# Side-chain changes in an antibody Fv against a Komagataeibacter Rieske domain-containing protein

The target was a Rieske domain-containing protein from Komagataeibacter: MQSMKQVPSGSRALCTLEAAREAPQRVLCDGRALVVWMVEEDRPGVIDDRCPHGNARLSAGYVLYGRIVCPLHMWTFGPDGCAQAPGGRTEAAGPAPRAYECWVSGGQVWARV

The starting Fv, numbered sequentially along each chain, was: VH: QVQLQESGPGLVKPSETLSLTCTVSGFPVDEQLWHWVRQAPGKGLEWLGVIIDGRDTRYNTPFTSRLTISVDTSKNQFSLKLSSVTAADTAVYYCARLFRGAFDHWGQGTLVTVSS VL: EIVLTQSPDFQSVTPKEKVTITCRASQSVWLGLHWYQQKPDQSPKLLIKFASTLESGIPSRFSGSGSGTDFTLTINSLEAEDAATYYCQQIVDASVTFGQGTKLEIK

Folding the sequences together gives this model.
């Protein structure tokens, strides 16, 4: 019988997998606001819930092709925190959102915060 | 069941300040993106500006010197002030929420006429 | 500023007819193009977001397509209640613009 992958020490459960599949989730963790979404069916993304351009909450945005879309200006962000403007343009907008190691376990999305 | 409703005077004199309030129910006004949009009689929609999470604002370029958008969290309202108005500012004014990509909720709109 | 140009400005249409409205952006907006319906004396109503995603509660006769600069709204079998003005809208760099509108009237 293969071992179940254990949850690493210092990990936090952020939200249910079902919630993250329905829509981006805003989660407060130790005074930080995080956005949780699904990149693929069982692969989550977790980054700071703040667009560096204009400070909009990414959790109020939309998910297209596994990327979260800022509701204010259409920047998209991957699970690595890398940003892309519409049409592929890159702008200096301040620091990229921090990306967090995250995984699914026991019907929940976990992250090392 | 987010609902938005505009209120304020329907008549404003030239050179004075147009002041409107949008009352939001069903969601906190200090979160998400709350916009003002207007429509002159017989014309198209014109974006005025946004207040972001109850703090930061962005204004359409022609209005940057005249427009102020603010929030009152105790009343769950956000407001518009447009100074130095002229007849060109006569329009129906809408408040609207931008959520998950688009303007999903709009107020009924209120006509403001700028006239002597 | 990104200018959205709709075509046509006006069209007189017959029930059951297929109607196509276009929206052209002056520069790429990728999929960030949305469509609204506005009936006389009413506020705008969201129909389609991100070029092709139908908003909940909108009849399936409405569809959208396109990306980049060229977008289309289609009504596949027009009903009398679809007489309205239609607007496309984008938000890039926190600057919202609308197309000038397309008015549909029933013959």
């Amino acid at each position: 019988m293969q071992s179940m992958k254990q949850v690493p020490s210092g990990s936090r459960a952020l939200c249910t997998l079902e919630a993250a599949r329905e829509a981006p989730q805003r989660v407060l963790c130790d005074g930080r606001a995080l956005v949780v979404w699904m990149v693929e069916e069982d692969r989550p993304g977790v980054i700071d819930d703040r667009c560096p351009h204009g400070n909009a909450r990414l959790s109020a945005g939309y998910v297209l092709y596994g990327r979260i879309v800022c509701p204010l200006h259409m920047w998209t962000f991957g699970p690595d925190g890398c940003a892309q403007a519409p049409g592929g343009r890159t702008e200096a907008a301040g620091p990229a959102p921090r990306a967090y190691e995250c995984w699914v376990s026991g019907g929940q999305v976990w992250a090392r915060v | 069941q987010v609902q938005l409703q505009e209120s304020g005077p329907g008549l404003v004199k030239p050179s004075e300040t147009l002041s409107l309030t949008c009352t939001v129910s069903g969601f906190p006004v200090d979160e998400q993106l709350w916009h003002w949009v207007r429509q002159a009689p017989g014309k198209g929609l014109e974006w005025l500006g946004v207040i972001i999470d109850g703090r930061d604002t962005r204004y359409n370029t022609p209005f940057t010197s005249r427009l102020t958008i603010s929030v009152d969290t105790s009343k769950n309202q956000f407001s518009l002030k447009l100074s130095s108005v002229t007849a060109a500012d006569t329009a129906v004014y809408y408040c609207a929420r931008l959520f998950r990509g688009a303007f999903d909720h709009w107020g009924q709109g209120t006509l403001v006429t700028v006239s002597s | 500023e990104i200018v959205l140009t709709q075509s046509p400005d006006f069209q007189s249409v017959t029930p059951k007819e297929k109607v196509t409205i276009t929206c052209r952006a002056s520069q790429s907006v990728w999929l960030g193009l949305h469509w609204y319906q506005q009936k006389p004396d009413q506020s705008p109503k969201l129909l389609i977001k991100f070029a092709s995603t139908l908003e909940s509660g909108i009849p399936s006769r409405f569809s959208g397509s396109g990306s980049g600069t060229d977008f289309t709204l289609t009504i596949n079998s027009l009903e009398a209640e679809d007489a309205a003005t239609y607007y496309c809208q984008q938000i890039v760099d926190a600057s919202v613009t609308f197309g000038q509108g397309t008015k549909l009237e029933i013959k």

All structures and effects on binding described here were computed, and none was measured.

## Step 1: heavy-chain L98N

Heavy-chain L98, in CDR-H3, rested against target P71 and was changed to asparagine. The L98N variant was predicted to be strongly affinity-enhancing and was carried forward.

The new amide hydrogen-bonded to the backbone of target P71, suggesting that a polar partner suited this spot better than a hydrocarbon. Among other shifts, heavy-chain Q32 met target A60, and target R57 lost its salt bridge with heavy-chain E31 but gained a backbone hydrogen bond with heavy-chain D53.

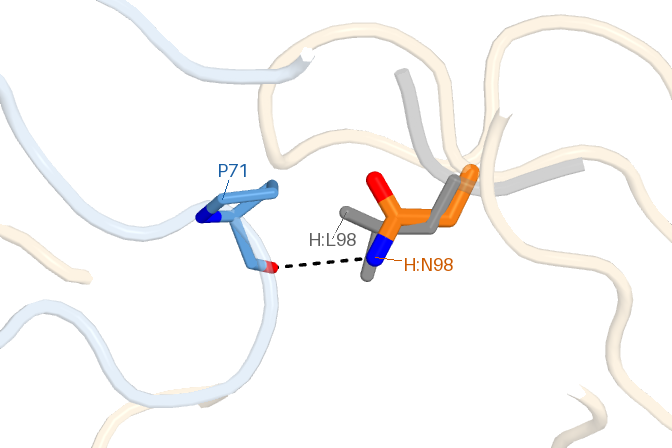
Heavy-chain L98N beside target P71, with the old side chain gray, the new one orange and the target blue. Only one of the repeated predictions is pictured each time, with dashes for its possible hydrogen bonds; some don't hold up in repeat predictions, and the text doesn't count them.

## Step 2: light-chain F50Y

Light-chain F50, in CDR-L2, touched target Y62 and M74 before becoming tyrosine. Of the best design so far and the F50Y variant, the better predicted binder was the variant, so the change was kept.

The ring stayed against target Y62 and exchanged M74 for L64, while light-chain S28 gained a hydrogen bond to the backbone of target P86. The added hydroxyl had no evident partner, so the benefit may have come from resettled packing.

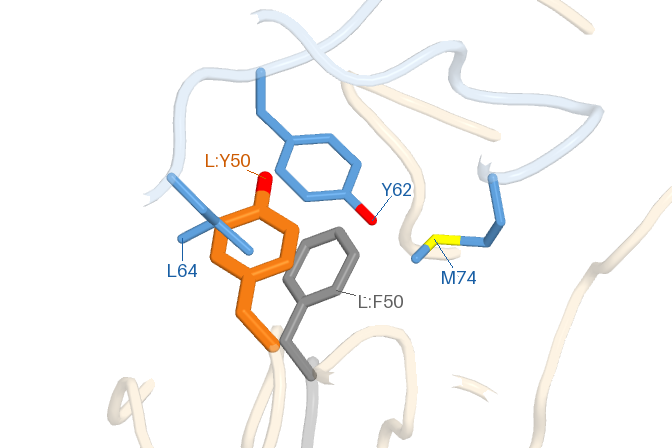
Light-chain F50Y with target Y62, L64 and M74.

## Step 3: heavy-chain G101V

Valine replaced heavy-chain G101, a CDR-H3 residue that only grazed target Y62 and P71. With G101V, the modelled association seemed to deteriorate sharply, and glycine stayed.

Valine pressed against target P71 and M74, but contacts elsewhere disappeared, including the hydrogen bond from light-chain S28. A side chain here probably crowded the interface or strained a loop shape that glycine allowed.

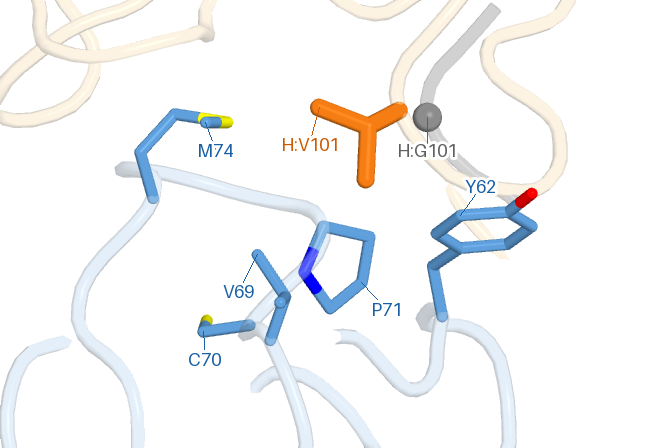
Heavy-chain G101V among target Y62, V69, P71 and M74.

## Step 4: light-chain S28R

Light-chain S28, the CDR-L1 serine hydrogen-bonded to the backbone of target P86, became arginine. The prediction classed S28R as strongly affinity-lowering, and it was dropped.

The variant could not be placed reliably on the target, so its contacts offered no explanation. Arginine may simply have been too large for the site.

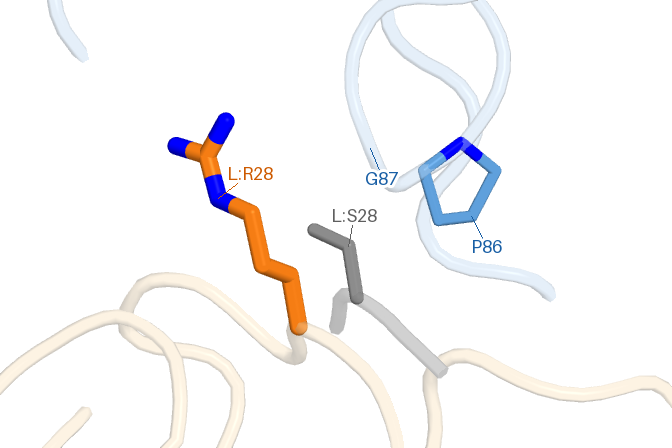
Light-chain S28R near target P86 and G87.

## Step 5: light-chain L31F

Light-chain L31, in CDR-L1, lay against target L64 and Y65 and was replaced by phenylalanine. Between the variant and the best design so far, the latter was expected to bind better, and leucine remained.

Phenylalanine touched the same residues, so the contacts did not explain the decline. A flat, rigid ring perhaps fitted this patch less well than a branched chain.

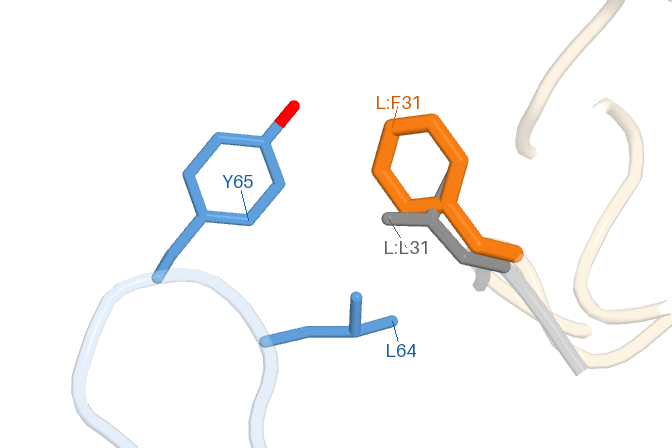
Light-chain L31F with target L64 and Y65.

## Step 6: heavy-chain G101K

Heavy-chain G101, still in marginal contact with target Y62 and P71, was changed to lysine. With G101K, the computed association appeared far weaker, and the change was discarded.

No dependable binding geometry emerged. Together with valine, lysine suggested a need for glycine's small size or backbone freedom, with burial of a charge as a possible further cost.

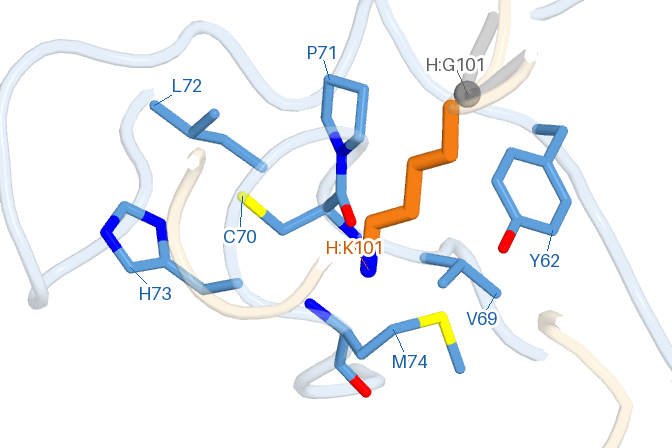
Heavy-chain G101K laid onto the earlier design's pose, near target Y62, P71, L72 and M74.

## Step 7: light-chain S28N

Asparagine took the place of light-chain S28, which was hydrogen-bonded to the target P86 backbone. S28N was predicted to lower affinity greatly and was not kept.

Asparagine leaned on target G87 without reproducing that bond. Light-chain W30 also lost target M74, and light-chain D93 lost its hydrogen bond to target W75. Even a modestly larger polar residue apparently disturbed its neighbours.

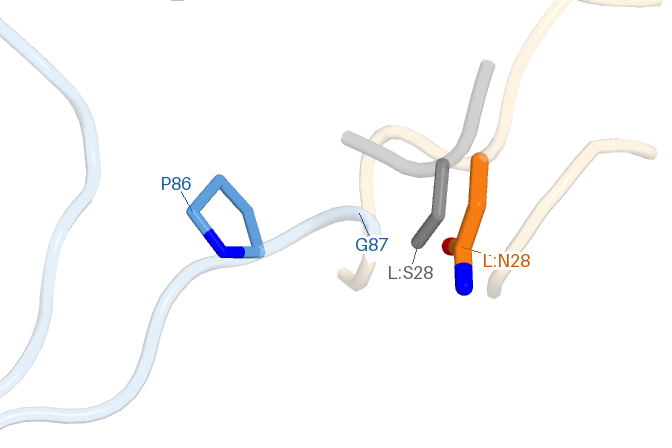
Light-chain S28N beside target P86 and G87.

## Step 8: heavy-chain L33V

Heavy-chain L33, in CDR-H1, covered target P71 and L72 and was shortened to valine. Of the two designs, the better predicted binder was the best design so far, which was retained.

Valine lost target P71 and scarcely reached L72, and heavy-chain Q32 parted from target A60. Leucine's extra length was probably needed to span the gap to this nonpolar surface.

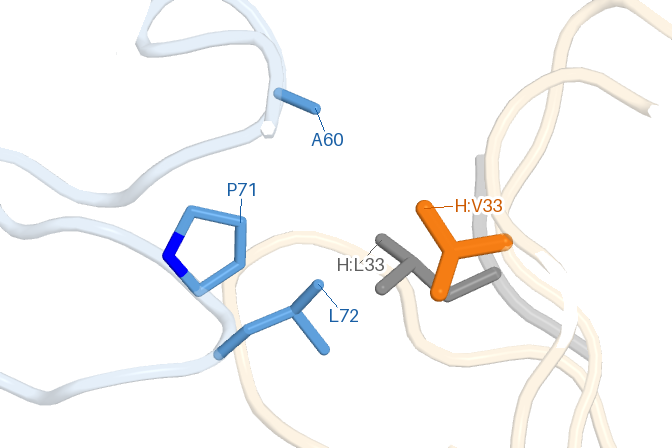
Heavy-chain L33V with target A60, P71 and L72.

## Step 9: heavy-chain R58E

Heavy-chain R58, in CDR-H2, hydrogen-bonded to the backbone of target H53, and a change to glutamate reversed its charge. With R58E, the modelled association seemed to improve, and the change joined heavy-chain L98N and light-chain F50Y.

Glutamate gave up the bond and merely brushed target L72, so direct contacts did not account for the gain. A more negative loop may have suited the region around target R57.

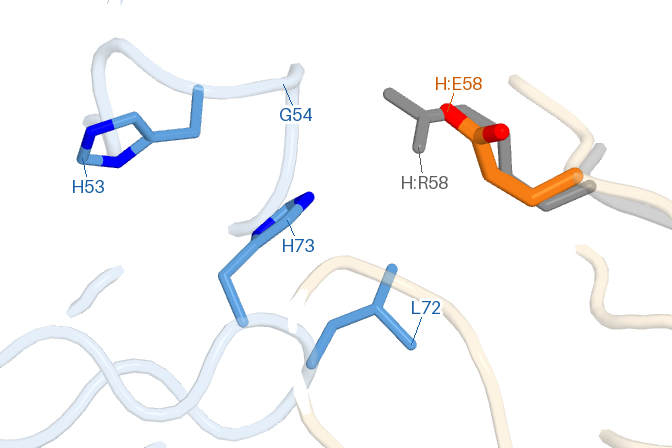
Heavy-chain R58E near target H53, G54, L72 and H73.

## Step 10: heavy-chain N98F

Heavy-chain N98, hydrogen-bonded to the backbone of target P71, was changed to phenylalanine. The variant was computed to be strongly affinity-lowering, and asparagine stayed.

The arrangement of the complex was left uncertain. Phenylalanine, like the original leucine, lacked a hydrogen-bonding side chain, which supported the inference that this position needed a compact polar group.

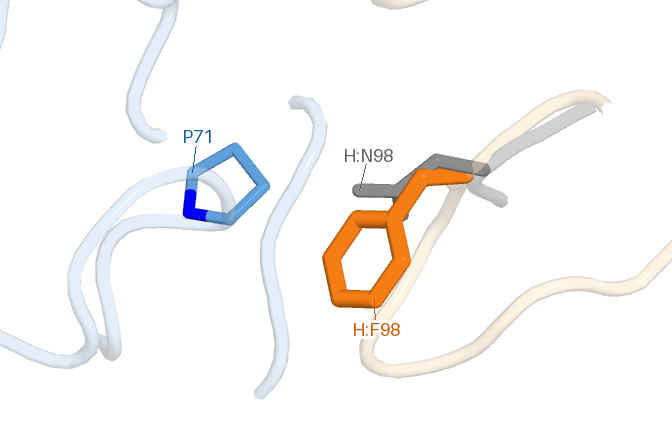
Heavy-chain N98F beside target P71.

## Step 11: heavy-chain R100W

Tryptophan replaced heavy-chain R100 in CDR-H3. The arginine had lain against target G61, hydrogen-bonded to the backbone of target S59 and G61, and bonded main chain to main chain with target A60. The best design so far was predicted to bind better than R100W and was kept.

Tryptophan preserved the main-chain bond and touched target G61 and Y62, but the side-chain hydrogen bonds vanished. Added packing, including some by light-chain K49 and Y50, apparently did not repay that loss.

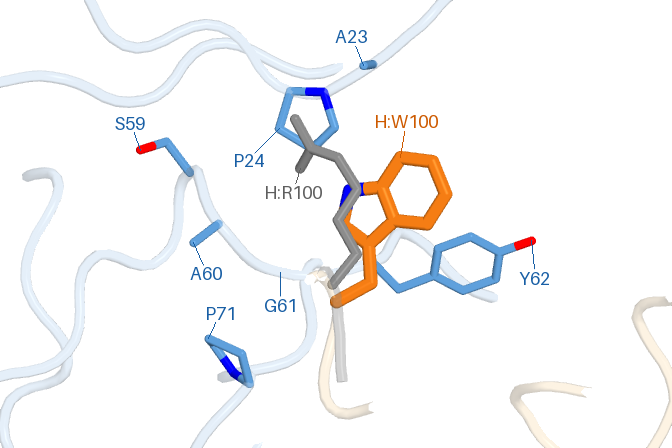
Heavy-chain R100W with target S59, A60, G61 and Y62.

## Step 12: light-chain W30Y

Light-chain W30, in CDR-L1, spread across target L64, Y65, M74, T76 and P86 before becoming tyrosine. With W30Y, the predicted association deteriorated greatly, and the change was set aside.

Tyrosine held only target L64 and M74, and light-chain Y50 lost its own contact with target L64. The smaller ring probably could not cover the surface that the indole had bridged.

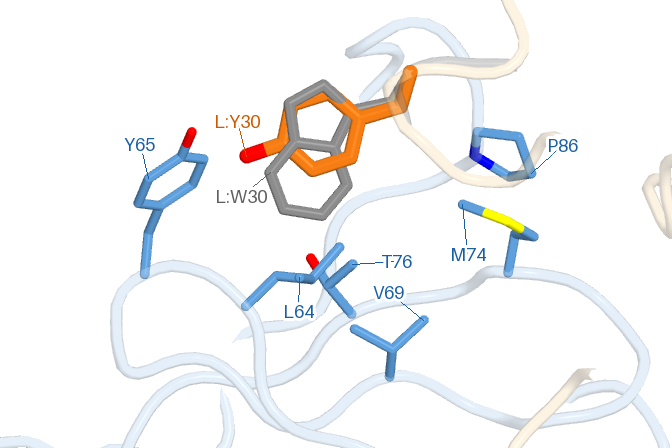
Light-chain W30Y among target L64, Y65, M74, T76 and P86.

## Step 13: light-chain W30M

Light-chain W30, on the same broad patch, was next changed to methionine. W30M was predicted to be strongly affinity-lowering, so tryptophan remained.

Methionine likewise reached just target L64 and M74. A new hydrogen bond from heavy-chain R100 to the target P24 backbone did not offset the losses. Neither hydrophobicity nor aromaticity seemed sufficient without tryptophan's breadth.

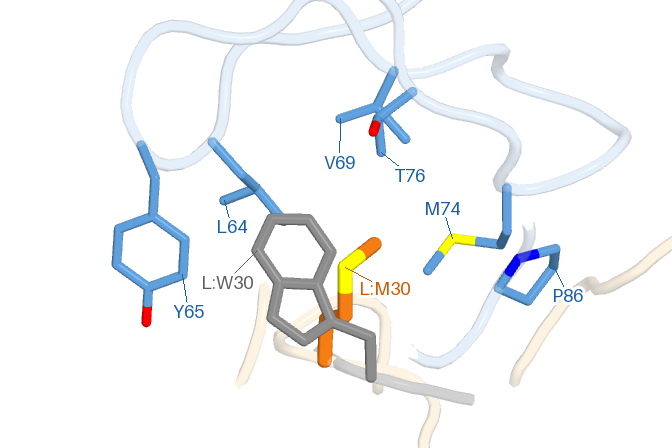
Light-chain W30M among target L64, Y65, M74, T76 and P86.

## Step 14: light-chain S28M

Light-chain S28, which only skimmed target P86 and G87 in the best design so far, became methionine. Of the two, the serine design was by far the better predicted binder and was retained.

Methionine hardly touched target P86, while light-chain W30 lost target L64 and Y65, and light-chain Y50 lost target L64. Serine's value thus seemed to lie in leaving room for nearby aromatic residues to settle.

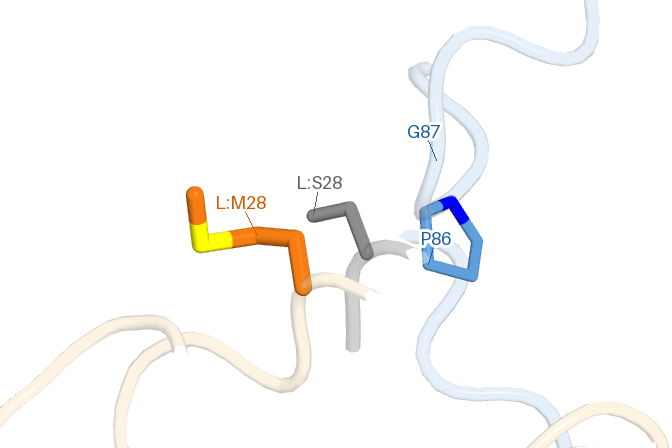
Light-chain S28M near target P86 and G87.

## Step 15: heavy-chain I52L

Heavy-chain I52, in CDR-H2, sat against target A56 and L72 and was exchanged for leucine. With I52L, the modelled association seemed to hold, and isoleucine was left in place.

Leucine kept those contacts and added target N55. The position of the side-chain branch apparently mattered little here.

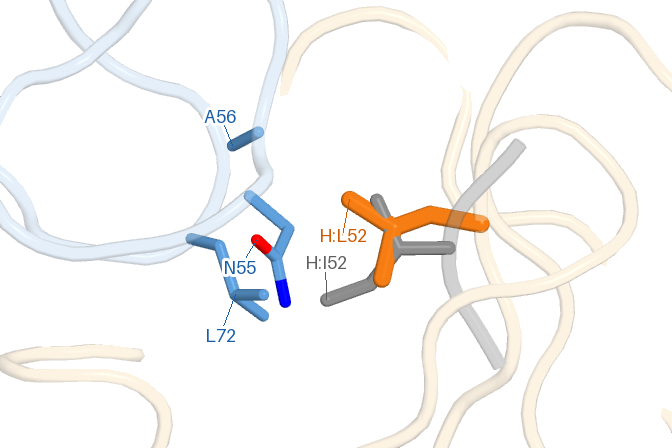
Heavy-chain I52L with target N55, A56 and L72.

## Step 16: light-chain A94L

Leucine replaced light-chain A94, a CDR-L3 residue that touched target L72 and shared a main-chain hydrogen bond with it. The prediction marked A94L as affinity-lowering, and it was dropped.

Leucine preserved these interactions and reached target H73, but light-chain W30 lost target P86. The added bulk may have gained a local contact at the expense of a more useful one.

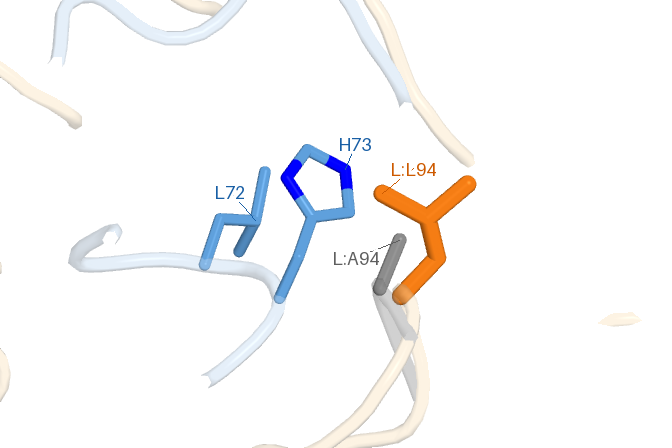
Light-chain A94L beside target L72 and H73.

## Step 17: light-chain S28L

Light-chain S28, lying lightly against target P86 and G87, was changed to leucine. The best design so far was expected to bind far better than S28L, and serine stayed.

Leucine made only glancing contact with target G87, while light-chain W30 lost target Y65 and light-chain Y50 lost target L64. Charged, polar and nonpolar replacements had all fared poorly, making their greater size the likeliest common cause.

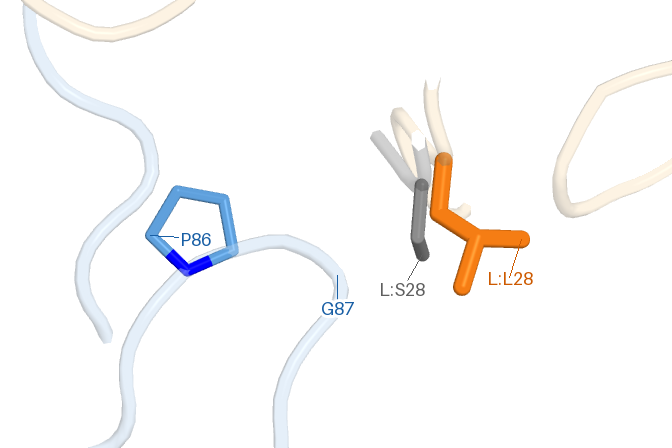
Light-chain S28L near target P86 and G87.

## Step 18: heavy-chain I52Y

Heavy-chain I52, in contact with target A56 and L72, became tyrosine. With I52Y, the computed association appeared about the same, and the change was not adopted.

Tyrosine touched target N55, A56 and L72, although heavy-chain Q32 lost target A60 and light-chain A94 lost its packing against target L72. The site seemed roomy enough to accept a ring without rewarding it.

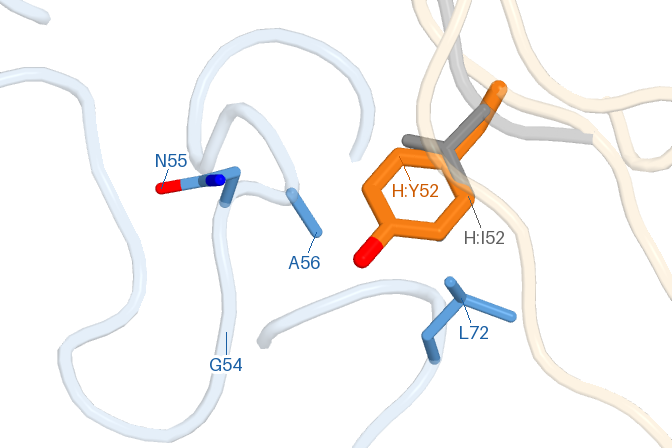
Heavy-chain I52Y with target G54, N55, A56 and L72.

## The resulting design and the target's preferences

The best design overall combined heavy-chain L98N and R58E with light-chain F50Y. It was predicted to bind far better than the start, and its interface was modelled with confidence.

Its sequence was: VH: QVQLQESGPGLVKPSETLSLTCTVSGFPVDEQLWHWVRQAPGKGLEWLGVIIDGRDTEYNTPFTSRLTISVDTSKNQFSLKLSSVTAADTAVYYCARNFRGAFDHWGQGTLVTVSS VL: EIVLTQSPDFQSVTPKEKVTITCRASQSVWLGLHWYQQKPDQSPKLLIKYASTLESGIPSRFSGSGSGTDFTLTINSLEAEDAATYYCQQIVDASVTFGQGTKLEIK

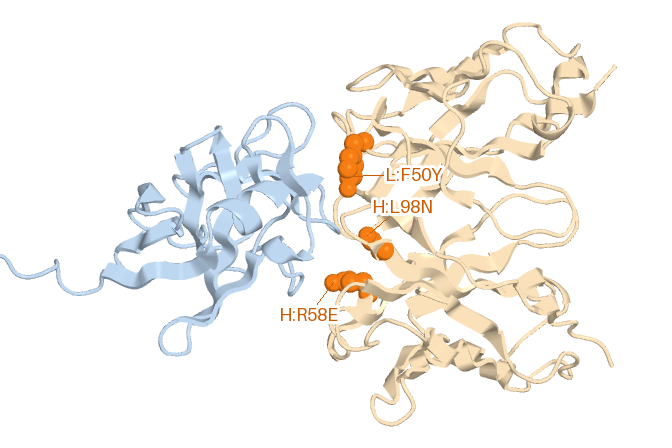
The whole final complex, with the target pale blue, the binder pale orange and the side chains that differ from the start as orange spheres.

In CDR-H3, the predictions favored side chains that hydrogen-bonded to the target backbone: heavy-chain N98 for target P71, and heavy-chain R100 for target S59 and G61. Nonpolar surfaces called for matching shapes, with the broad indole of light-chain W30 over target L64, Y65, M74, T76 and P86, light-chain Y50 against target Y62 and L64, and leucines at light-chain 31 and heavy-chain 33. Glutamate was preferred to arginine at heavy-chain 58, while heavy-chain 52 accepted isoleucine, leucine or tyrosine.

The predictions disfavored trading the CDR-H3 hydrogen bonds for aromatic bulk, shrinking light-chain W30 or heavy-chain L33, and putting a ring at light-chain 31. They also favored keeping heavy-chain G101 and light-chain S28 and A94 small, since larger residues there lowered predicted affinity even when they made new contacts.